A binder for this site faces a mixed chemical problem. The target, the small subunit of an NADH-dependent nitrite reductase, presents greasy side chains and backbone hydrogen-bonding groups on its strands, with charged residues, loops and helical segments close by. Our binder is a nanobody, numbered sequentially along its chain rather than by an antibody scheme. Every structure and outcome here is computed, and nothing has been measured.

Target sequence: MENNWIAIGHIDDIPLRGARCVKTPQGKIAVFRTAENEVFAIEDHCPHKGGPLSQGIVHGKAVTCPLHNWVISLESGKALGADEGAVATIDIRNEAGALSIRLTHQMMAAAE

Starting nanobody: QVQLVESGGGLVQAGGSLRLSCAASGFTFSVWRMEWYRQAPGKEREGVADISPDGHGTRYADSVKGRFTISRDNAKNTVYLQMNSLKPEDTAVYYCNVNIVSGDWELNTYWGQGTQVTVSA

Predicted starting complex, target first:
Amino acid sequence: MENNWIAIGHIDDIPLRGARCVKTPQGKIAVFRTAENEVFAIEDHCPHKGGPLSQGIVHGKAVTCPLHNWVISLESGKALGADEGAVATIDIRNEAGALSIRLTHQMMAAAE
Amino acid sequence: QVQLVESGGGLVQAGGSLRLSCAASGFTFSVWRMEWYRQAPGKEREGVADISPDGHGTRYADSVKGRFTISRDNAKNTVYLQMNSLKPEDTAVYYCNVNIVSGDWELNTYWGQGTQVTVSA
Repeated sequence: MENNWIAIGHIDDIPLRGARCVKTPQGKIAVFRTAENEVFAIEDHCPHKGGPLSQGIVHGKAVTCPLHNWVISLESGKALGADEGAVATIDIRNEAGALSIRLTHQMMAAAE
Repeated sequence: QVQLVESGGGLVQAGGSLRLSCAASGFTFSVWRMEWYRQAPGKEREGVADISPDGHGTRYADSVKGRFTISRDNAKNTVYLQMNSLKPEDTAVYYCNVNIVSGDWELNTYWGQGTQVTVSA
């Protein structure tokens, strides 16, 4: 089992059908909370022109990018329908409301 | 202020042992994963080992498995790296590292100054 989990906060810190970002030196990670209290973490960078997915509309297990209305699966990070593209997903777990993400050494180590 | 101070480096012959320490202050040590990295001259910094907050989950780079042991003492705010069966290729500056996520959901990365380990043939 991987043991590189980093505690980030609590699910109550995320609005229902909304997101909250983890700010890192390498960029933002959007953490989404669905109406069913499921959580998903993806890069906050829409495949189409980099729009901030964290500001998008969450519906079901998807988010609609605010810039050009691309629909991105929160589970896979892939664009749905006729659109093409993907964002990286980040492993996240919810233990009784306590949230943790799993970052690789590459994502946490500062570039020299 | 987060502060990490490594110690215990030095010159040792191949096959020898060293124990590195990293004294931590300025944060709640027991809730964060601690990591060791190393950087040899002219090379990129690479991960060596890490340890979970409670001390029971450990992970090692393949190049050091079976020779190095990471441990921590949460009462002393200190993480250790026991290095056995040292090889010349272990020569590097060794760094202690912690990634802390603030209540503001901001990830900050902190490094110590490093301690030099030199393994002679």

In the starting model, the nanobody's CDR3 loop lies along the target's strands, while CDR1, CDR2 and framework residues meet both ends of the target chain. Each candidate edits the reference, meaning the best design so far. Residues belong to the nanobody unless identified as the target's.

## Candidate 1

Gly103 and Asp104 in CDR3 only graze target Arg20. In your opinion, do Gly103Pro and Asp104Leu push predicted affinity up or down?

Prediction: Neither direction, it seems.

Both new residues still just brush target Arg20, although the pose shifts and Arg59 gains a hydrogen bond to the backbone of target Asn3. This stretch appears tolerant. The reference stays.

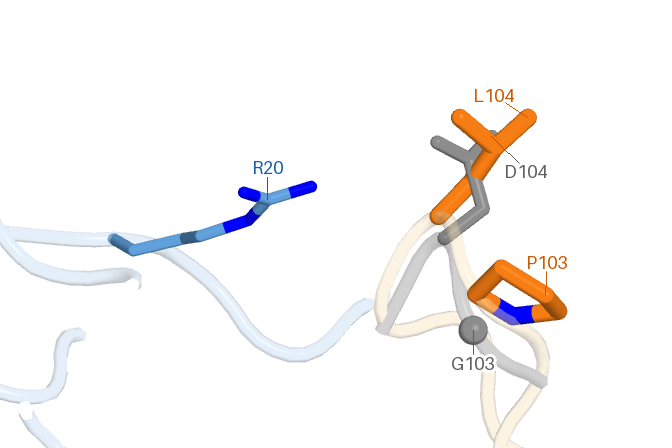
Gly103Pro and Asp104Leu near target Arg20, with old side chains gray, new ones orange and target residues blue in all close-ups. In every panel, a dashed line is a polar contact in that particular model; the text follows the consensus of the predictions, so the two can differ.

## Candidate 2

Leu107 in CDR3 rests against target Thr24 and forms a backbone-to-backbone hydrogen bond with target Lys23. In short, what is the expected effect of Leu107Gln on binding?

Prediction: Expected to diminish binding.

No reliable pose emerges, and the edit is dropped. Glutamine has the same backbone groups, so its polar side chain is the likely trouble.

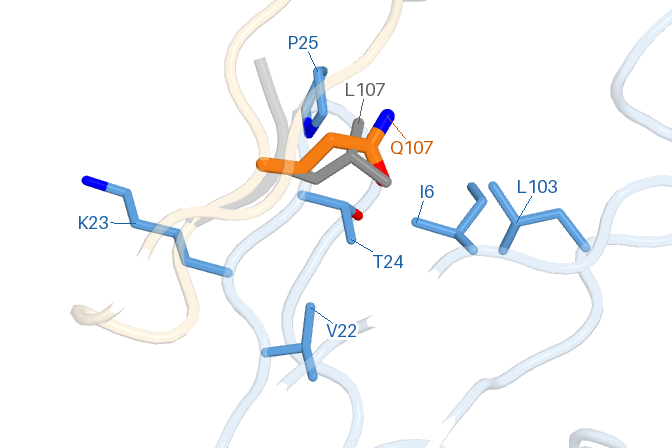
Leu107Gln among target Ile6, Val22, Lys23, Thr24 and Leu103.

## Candidate 3

In CDR3, Asn99 touches target Met108 and Glu106 lies against target Lys23. Do Asn99Met and Glu106Tyr leave predicted binding intact?

Prediction: No, they impair it.

The complex cannot be modelled with confidence, so we cannot tell which edit is responsible. Neither is kept.

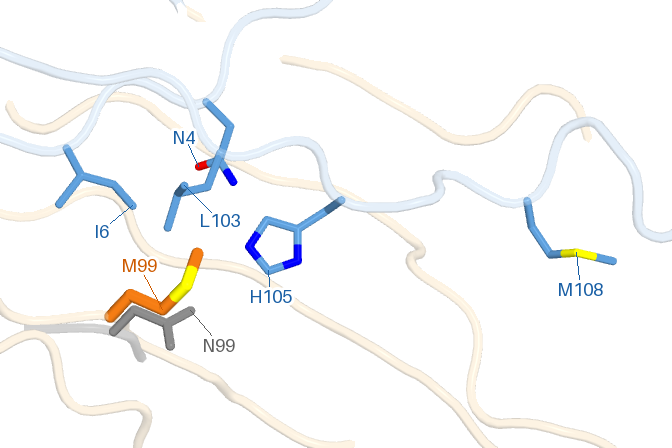
Asn99Met near target Ile6, Leu103 and Met108.

## Candidate 4

Val101 in CDR3 leans on target Ile8. Would you expect Val101Ala to raise or lower affinity?

Prediction: Lower it.

The placement becomes uncertain. Alanine may be too short to reach the isoleucine or support the loop, and valine stays.

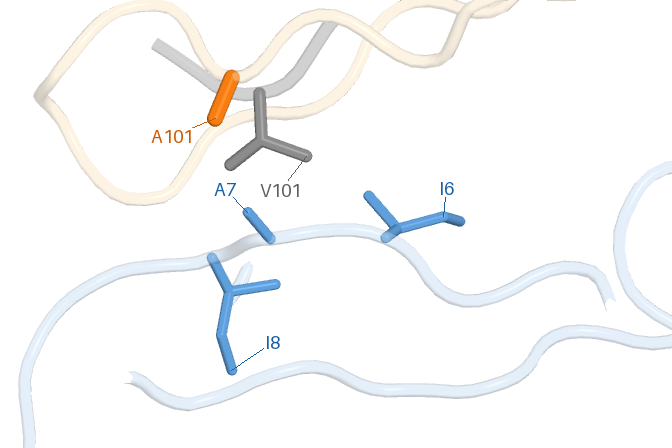
Val101Ala beside target Ile6, Ala7 and Ile8.

## Candidate 5

Trp105 in CDR3 nestles among target Ile8, Gly9, Asp13, Ile14, Arg20, Cys21, Val22 and Val31. It also hydrogen-bonds to the backbone of target Ile8 and pairs backbones with target Lys23. Gly103 skims target Arg20. What should Gly103Leu and Trp105Ile do to binding?

Prediction: They are expected to weaken it.

No dependable pose remains, and both are discarded. Isoleucine lacks the indole's broad face and NH donor, a plausible cause, though the other edit may contribute.

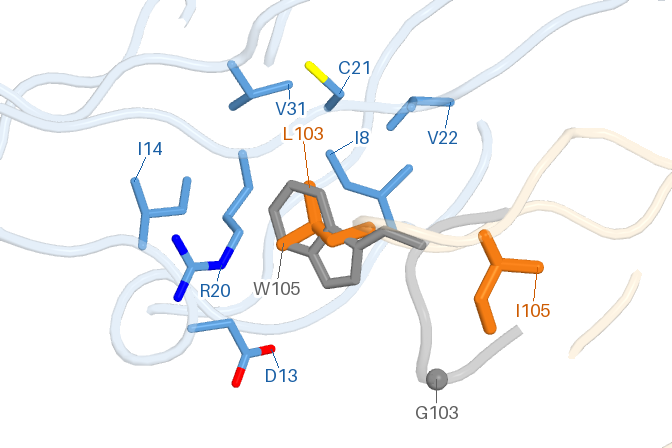
Trp105Ile and Gly103Leu with target Ile8, Ile14, Arg20, Val22 and Val31.

## Candidate 6

Framework Gly47 has no stable contact with the target, and Asn99 touches target Met108. Does predicted binding hold up under Gly47Leu and Asn99Ile?

Prediction: Yes, and it improves.

Leu47 reaches target Met1 and His105, Ile99 contacts target Ile6 as well as Met108, and Arg59 meets target Glu2. Both edits probably bury more nonpolar surface, but their shares cannot be separated. This becomes the reference.

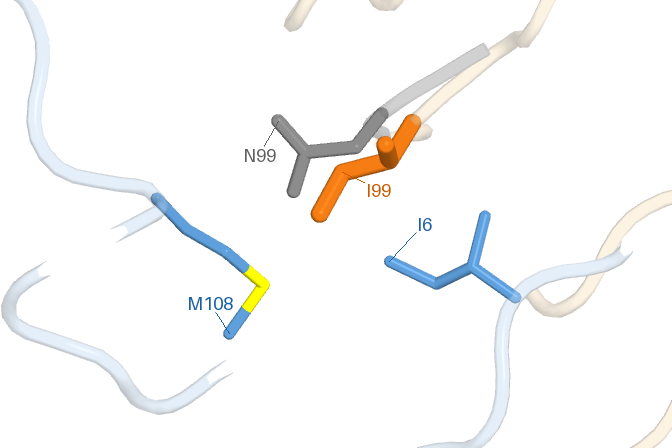
Asn99Ile with target Ile6 and Met108.

## Candidate 7

Leu47 now touches target Met1 and His105, and Ile99 touches target Ile6 and Met108. Which way do Leu47Gln and Ile99Met move predicted affinity?

Prediction: Neither way, apparently.

Gln47 only grazes target His105 and Met108, while Met99 contacts target Leu103 and Met108. Trp32 picks up target Ile6 and Ala7, and Glu35 loses a hydrogen bond to target Asn4. Gains and losses may cancel. The reference is unchanged.

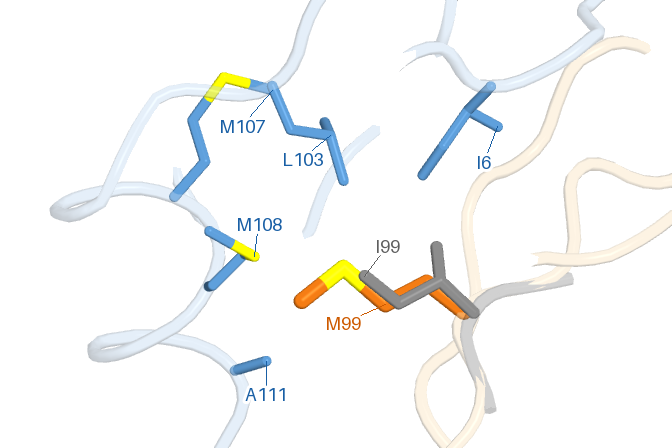
Ile99Met among target Ile6, Leu103, Met107 and Met108.

## Candidate 8

Leu47 lies against target Met1 and His105, and Trp105 occupies the pocket around target Ile8 and Val22. What effect do you expect from Leu47Gln with Trp105Ile?

Prediction: Much weaker binding is expected.

The model finds no convincing pose. Since Gln47 was tolerated in the previous pairing, suspicion falls on losing the tryptophan. Both edits are dropped.

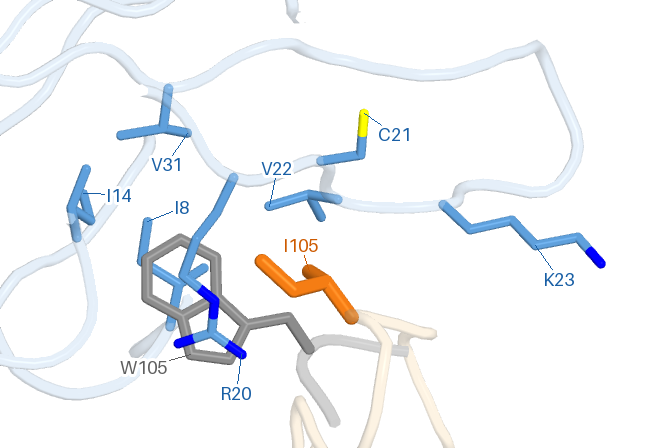
Trp105Ile with target Ile8, Ile14, Val22 and Val31.

## Candidate 9

Leu47Gly removes the side chain touching target Met1 and His105, while Trp105Phe puts a different aromatic ring in the pocket. Is predicted binding preserved?

Prediction: No, it is severely impaired.

The pose is unreliable, and the reference stays. The starting design docks with Gly47, which suggests that phenylalanine, smaller and without an NH, cannot stand in for tryptophan.

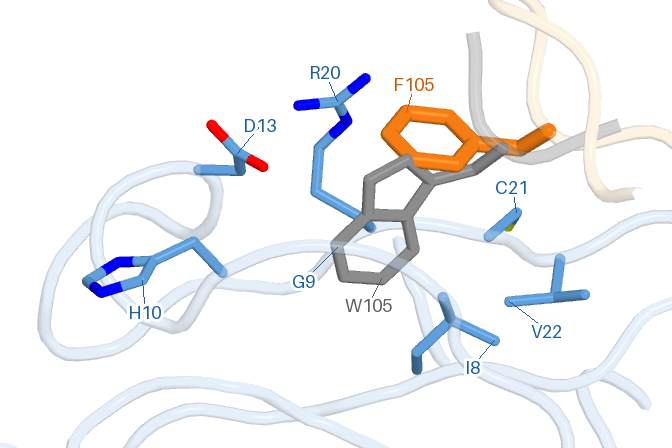
Trp105Phe with target Ile8, Gly9, Asp13, Arg20 and Val22.

## Candidate 10

Leu47Arg brings a charge to the position beside target Met1 and His105, and Trp105Val puts a small branched residue in the pocket. Does predicted affinity go up or down?

Prediction: Down, sharply.

No trustworthy pose results, and neither edit is kept. Valine would probably leave much of the pocket empty, while the arginine's own effect is unknown.

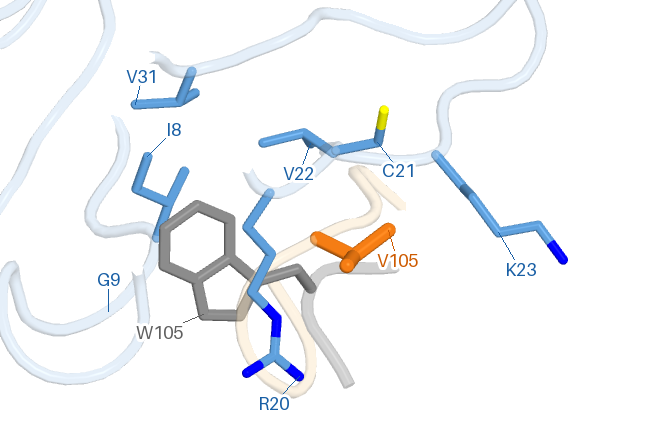
Trp105Val, laid onto the reference pose, with target Ile8, Arg20, Val22 and Val31.

## Candidate 11

In the reference, Asp50 in CDR2 hydrogen-bonds to target Asn4, and Trp105 to the backbone of target Ile8. Briefly, how should Asp50Ser and Trp105Tyr affect binding?

Prediction: They are expected to diminish it greatly.

The nanobody cannot be placed confidently. Tyrosine has a ring and a donor, but their geometry differs from indole's, and losing Asp50 may also matter. The reference stands.

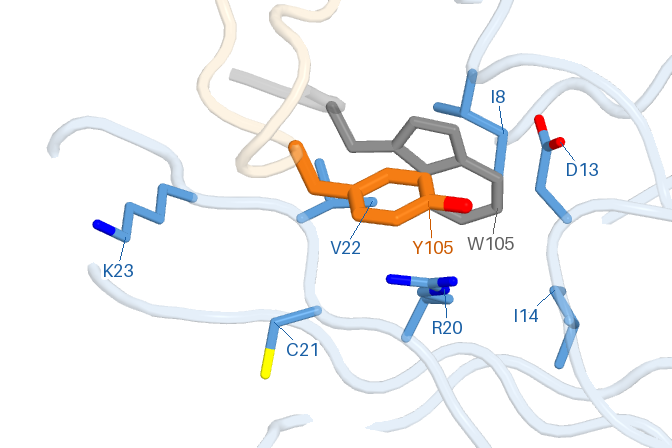
Trp105Tyr with target Ile8, Asp13, Ile14, Arg20 and Val22.

## Candidate 12

Glu106 lies against target Lys23, and Thr109 in CDR3 now only brushes target Met108. Do Glu106Gly and Thr109Phe leave predicted binding intact?

Prediction: Yes, and they improve it greatly.

Phe109 settles against target Pro25, Leu103, Met108 and Ala111, while Gly106 hardly meets target Lys23. Leu107 gains target Ile6, Ala61 gains target Met1, and Arg59 trades packing on target Glu2 for Asn4. Leu47 loses target His105, and Glu35 its bond to target Asn4.

An aromatic ring covering a nonpolar patch is an attractive explanation, but glycine's flexibility could also help. Both edits enter the new reference.

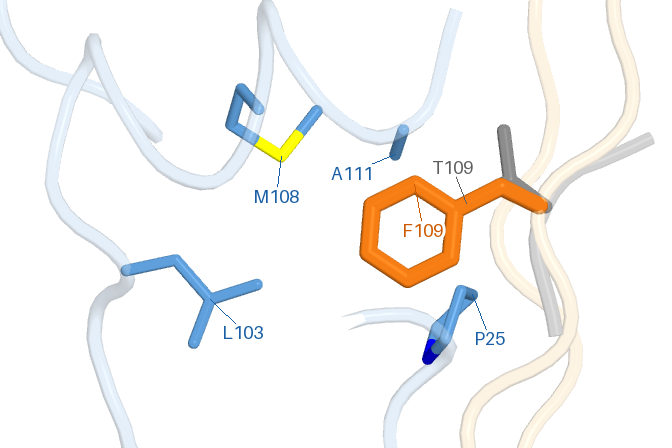
Thr109Phe with target Pro25, Leu103, Met108 and Ala111.

## Candidate 13

Leu47 now rests on target Met1. What is your view: does Leu47Phe raise or lower predicted affinity?

Prediction: It lowers it considerably.

Phe47 contacts target Glu2 instead. Arg33 and Asp50 lose their contacts with target Asn4, and Arg59 loses target Met1. The rigid ring seems to displace the target's N-terminal segment, so leucine stays.

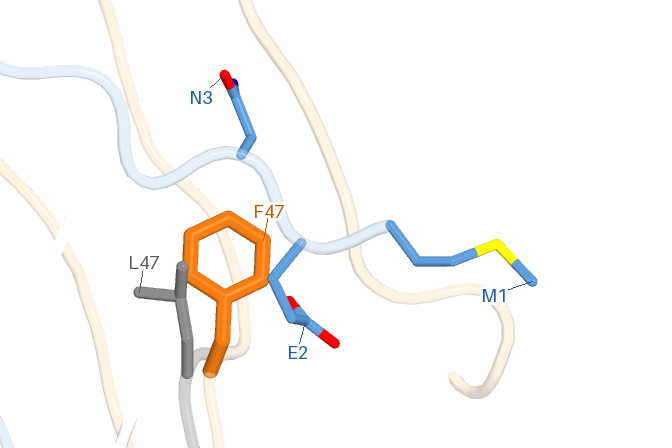
Leu47Phe beside target Met1, Glu2 and Asn3.

## Candidate 14

Gly106 skims target Lys23. Leu107 pairs backbones with that lysine and sits among target Ile6, Val22, Thr24 and Leu103. What is the expected effect of Gly106Gln and Leu107Tyr?

Prediction: Binding is expected to fall steeply.

No credible pose is found, and both are dropped. Tyrosine may crowd the leucine's niche, though restoring a side chain at 106 could also cost something.

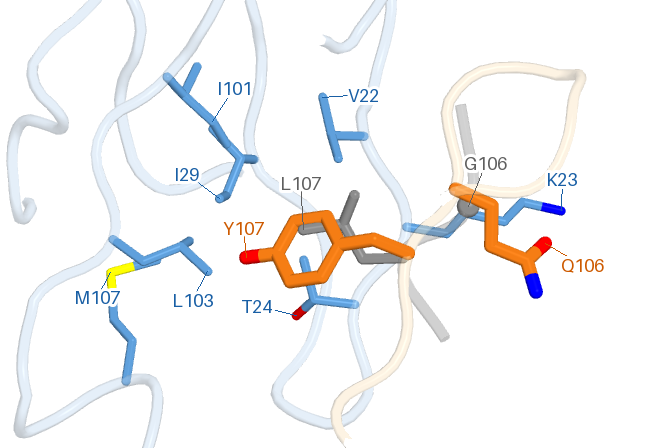
Leu107Tyr and Gly106Gln with target Val22, Lys23, Thr24 and Leu103.

## Candidate 15

Gly106Leu adds bulk beside target Lys23, and Leu107Gln places an amide where leucine meets target Ile6 and Val22. Does predicted binding survive unharmed?

Prediction: No, it suffers badly.

The pose is again uncertain, and the reference holds. Leu107Gln was unfavorable alone, so it may account for much of this loss.

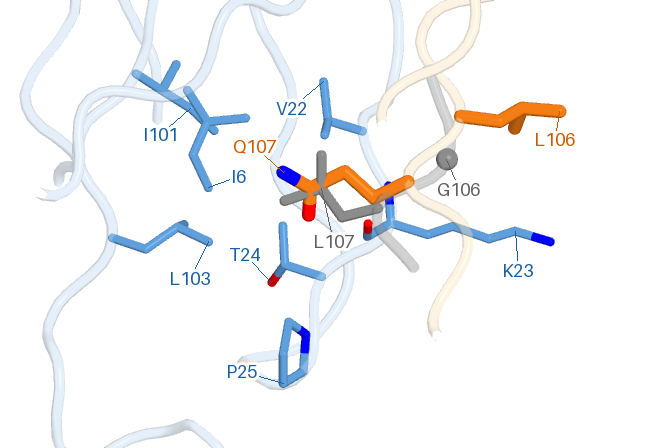
Leu107Gln and Gly106Leu with target Ile6, Val22, Lys23 and Thr24.

## Candidate 16

Framework Val48 makes only glancing contact with target Met1. Would you say Val48Leu pushes predicted affinity up or down?

Prediction: Up.

Leu48 is just as marginal a contact, so the interface does not explain the gain. An effect on the nanobody's internal packing is possible. This becomes the reference.

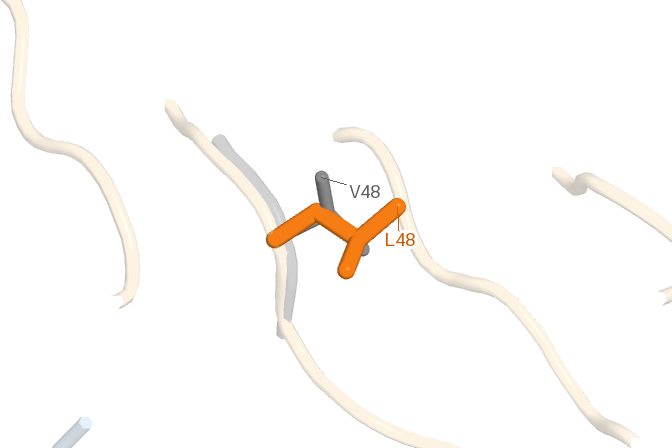
Val48Leu, with no target residue close enough to draw.

## Candidate 17

Leu48 grazes target Met1, and Ile99 contacts target Ile6 and Met108. What do you expect Leu48Gly and Ile99Trp to do to binding?

Prediction: They are expected to weaken it substantially.

Trp99 spreads across target Ile6, Leu103, Met107, Met108 and Ala111, and Val101 regains target Ile8. However, Gly48 has no lasting contact, Phe109 loses target Pro25, and Arg59 loses target Asn4 and its bond to the backbone of target Glu2. Tryptophan may crowd its neighbors, or glycine may loosen the framework. Neither is kept.

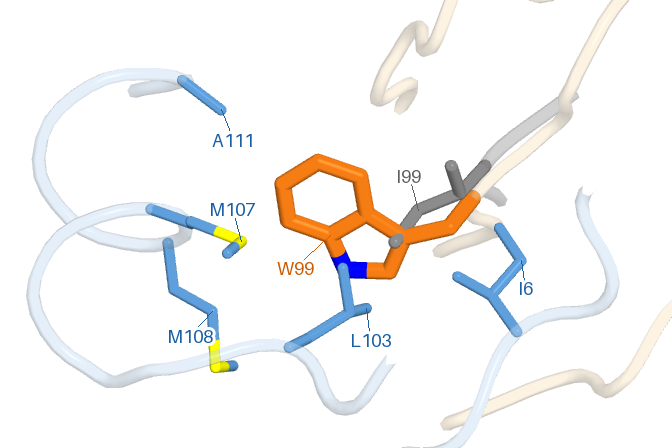
Ile99Trp with target Ile6, Leu103, Met107, Met108 and Ala111.

## Candidate 18

Leu107 still sits among target Ile6, Val22, Thr24 and Leu103. Does Leu107Asn leave predicted binding intact?

Prediction: No, it impairs it severely.

The model offers no secure pose, and leucine stays. Asparagine is roughly similar in shape, so the likely cost is burying an amide among mostly nonpolar neighbors.

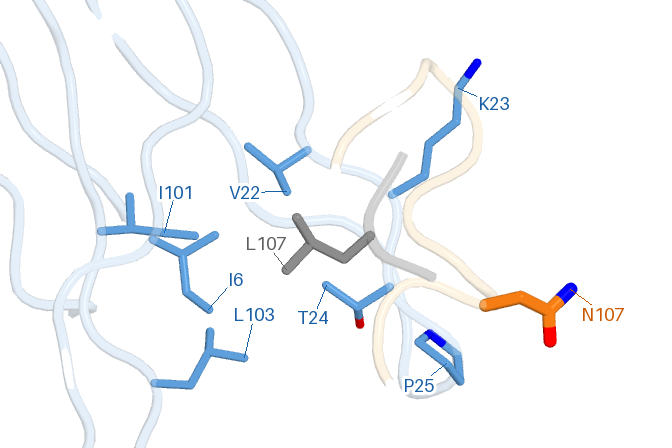
Leu107Asn, laid onto the reference pose, with target Ile6, Val22, Thr24 and Leu103.

## Candidate 19

Leu48Ile alters the residue skimming target Met1, and Leu107Trp enlarges the one beside target Ile6 and Val22. Which direction does predicted affinity take?

Prediction: Down, by a wide margin.

No pose can be trusted, and both are dropped. Tryptophan is probably too large for this niche, although the framework edit is not tested separately.

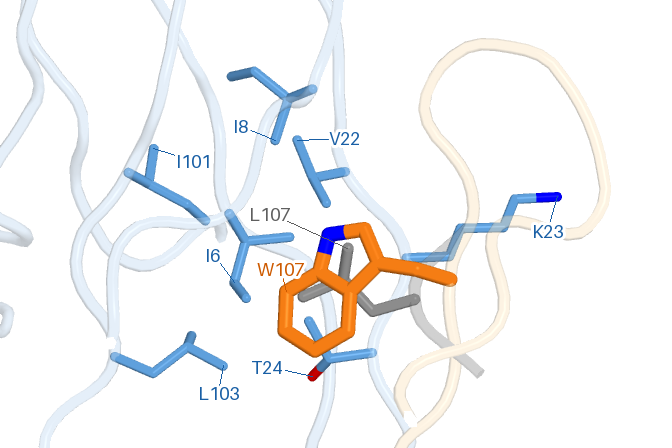
Leu107Trp with target Ile6, Ile8, Val22, Thr24 and Leu103.

## What the target wants

The best design is candidate 16, carrying Gly47Leu, Val48Leu, Asn99Ile, Glu106Gly and Thr109Phe. It has a confidently modelled interface and is predicted to bind far better than the starting nanobody.

Final nanobody: QVQLVESGGGLVQAGGSLRLSCAASGFTFSVWRMEWYRQAPGKERELLADISPDGHGTRYADSVKGRFTISRDNAKNTVYLQMNSLKPEDTAVYYCNVIIVSGDWGLNFYWGQGTQVTVSA

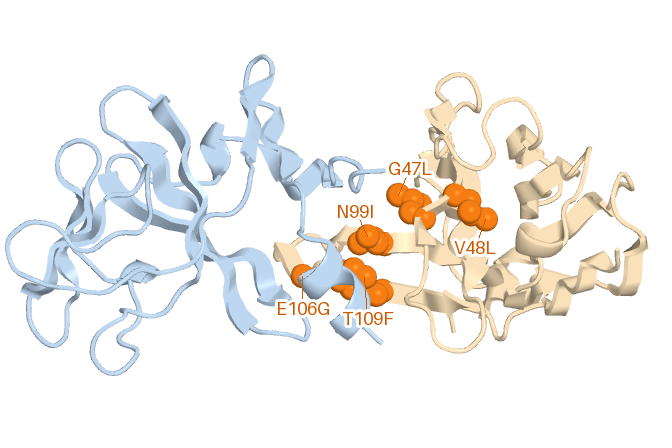
The final complex, with the target pale blue, the nanobody pale orange and the side chains changed from the start as orange spheres.

The predictions favor a CDR3 that pairs backbones with target Lys23 and holds Trp105 and Leu107 against the neighboring strands. At 105 they favor the large indole, with its hydrogen bond to target Ile8. Every replacement fares worse, although each comes with a second edit. At 107 they favor a medium aliphatic side chain over amides or bulky aromatics.

The nonpolar surface around target Ile6, Pro25, Leu103 and Met108 appears to suit Ile99 and Phe109, with methionine a possible alternative at 99. These arrive in paired edits, as does Gly106, so individual credit is uncertain. Positions 103 and 104 seem more permissive, though in the final model both make polar contacts, with target Arg20 and Lys23 respectively.

At the target's N-terminus, the predictions favor Leu47 against target Met1, supported by Arg33, Asp50 and Arg59 around target Asn4, and they prefer leucine to valine at 48. They argue against phenylalanine at 47, against trimming Val101 to alanine, and against adding bulk at the expense of neighboring contacts.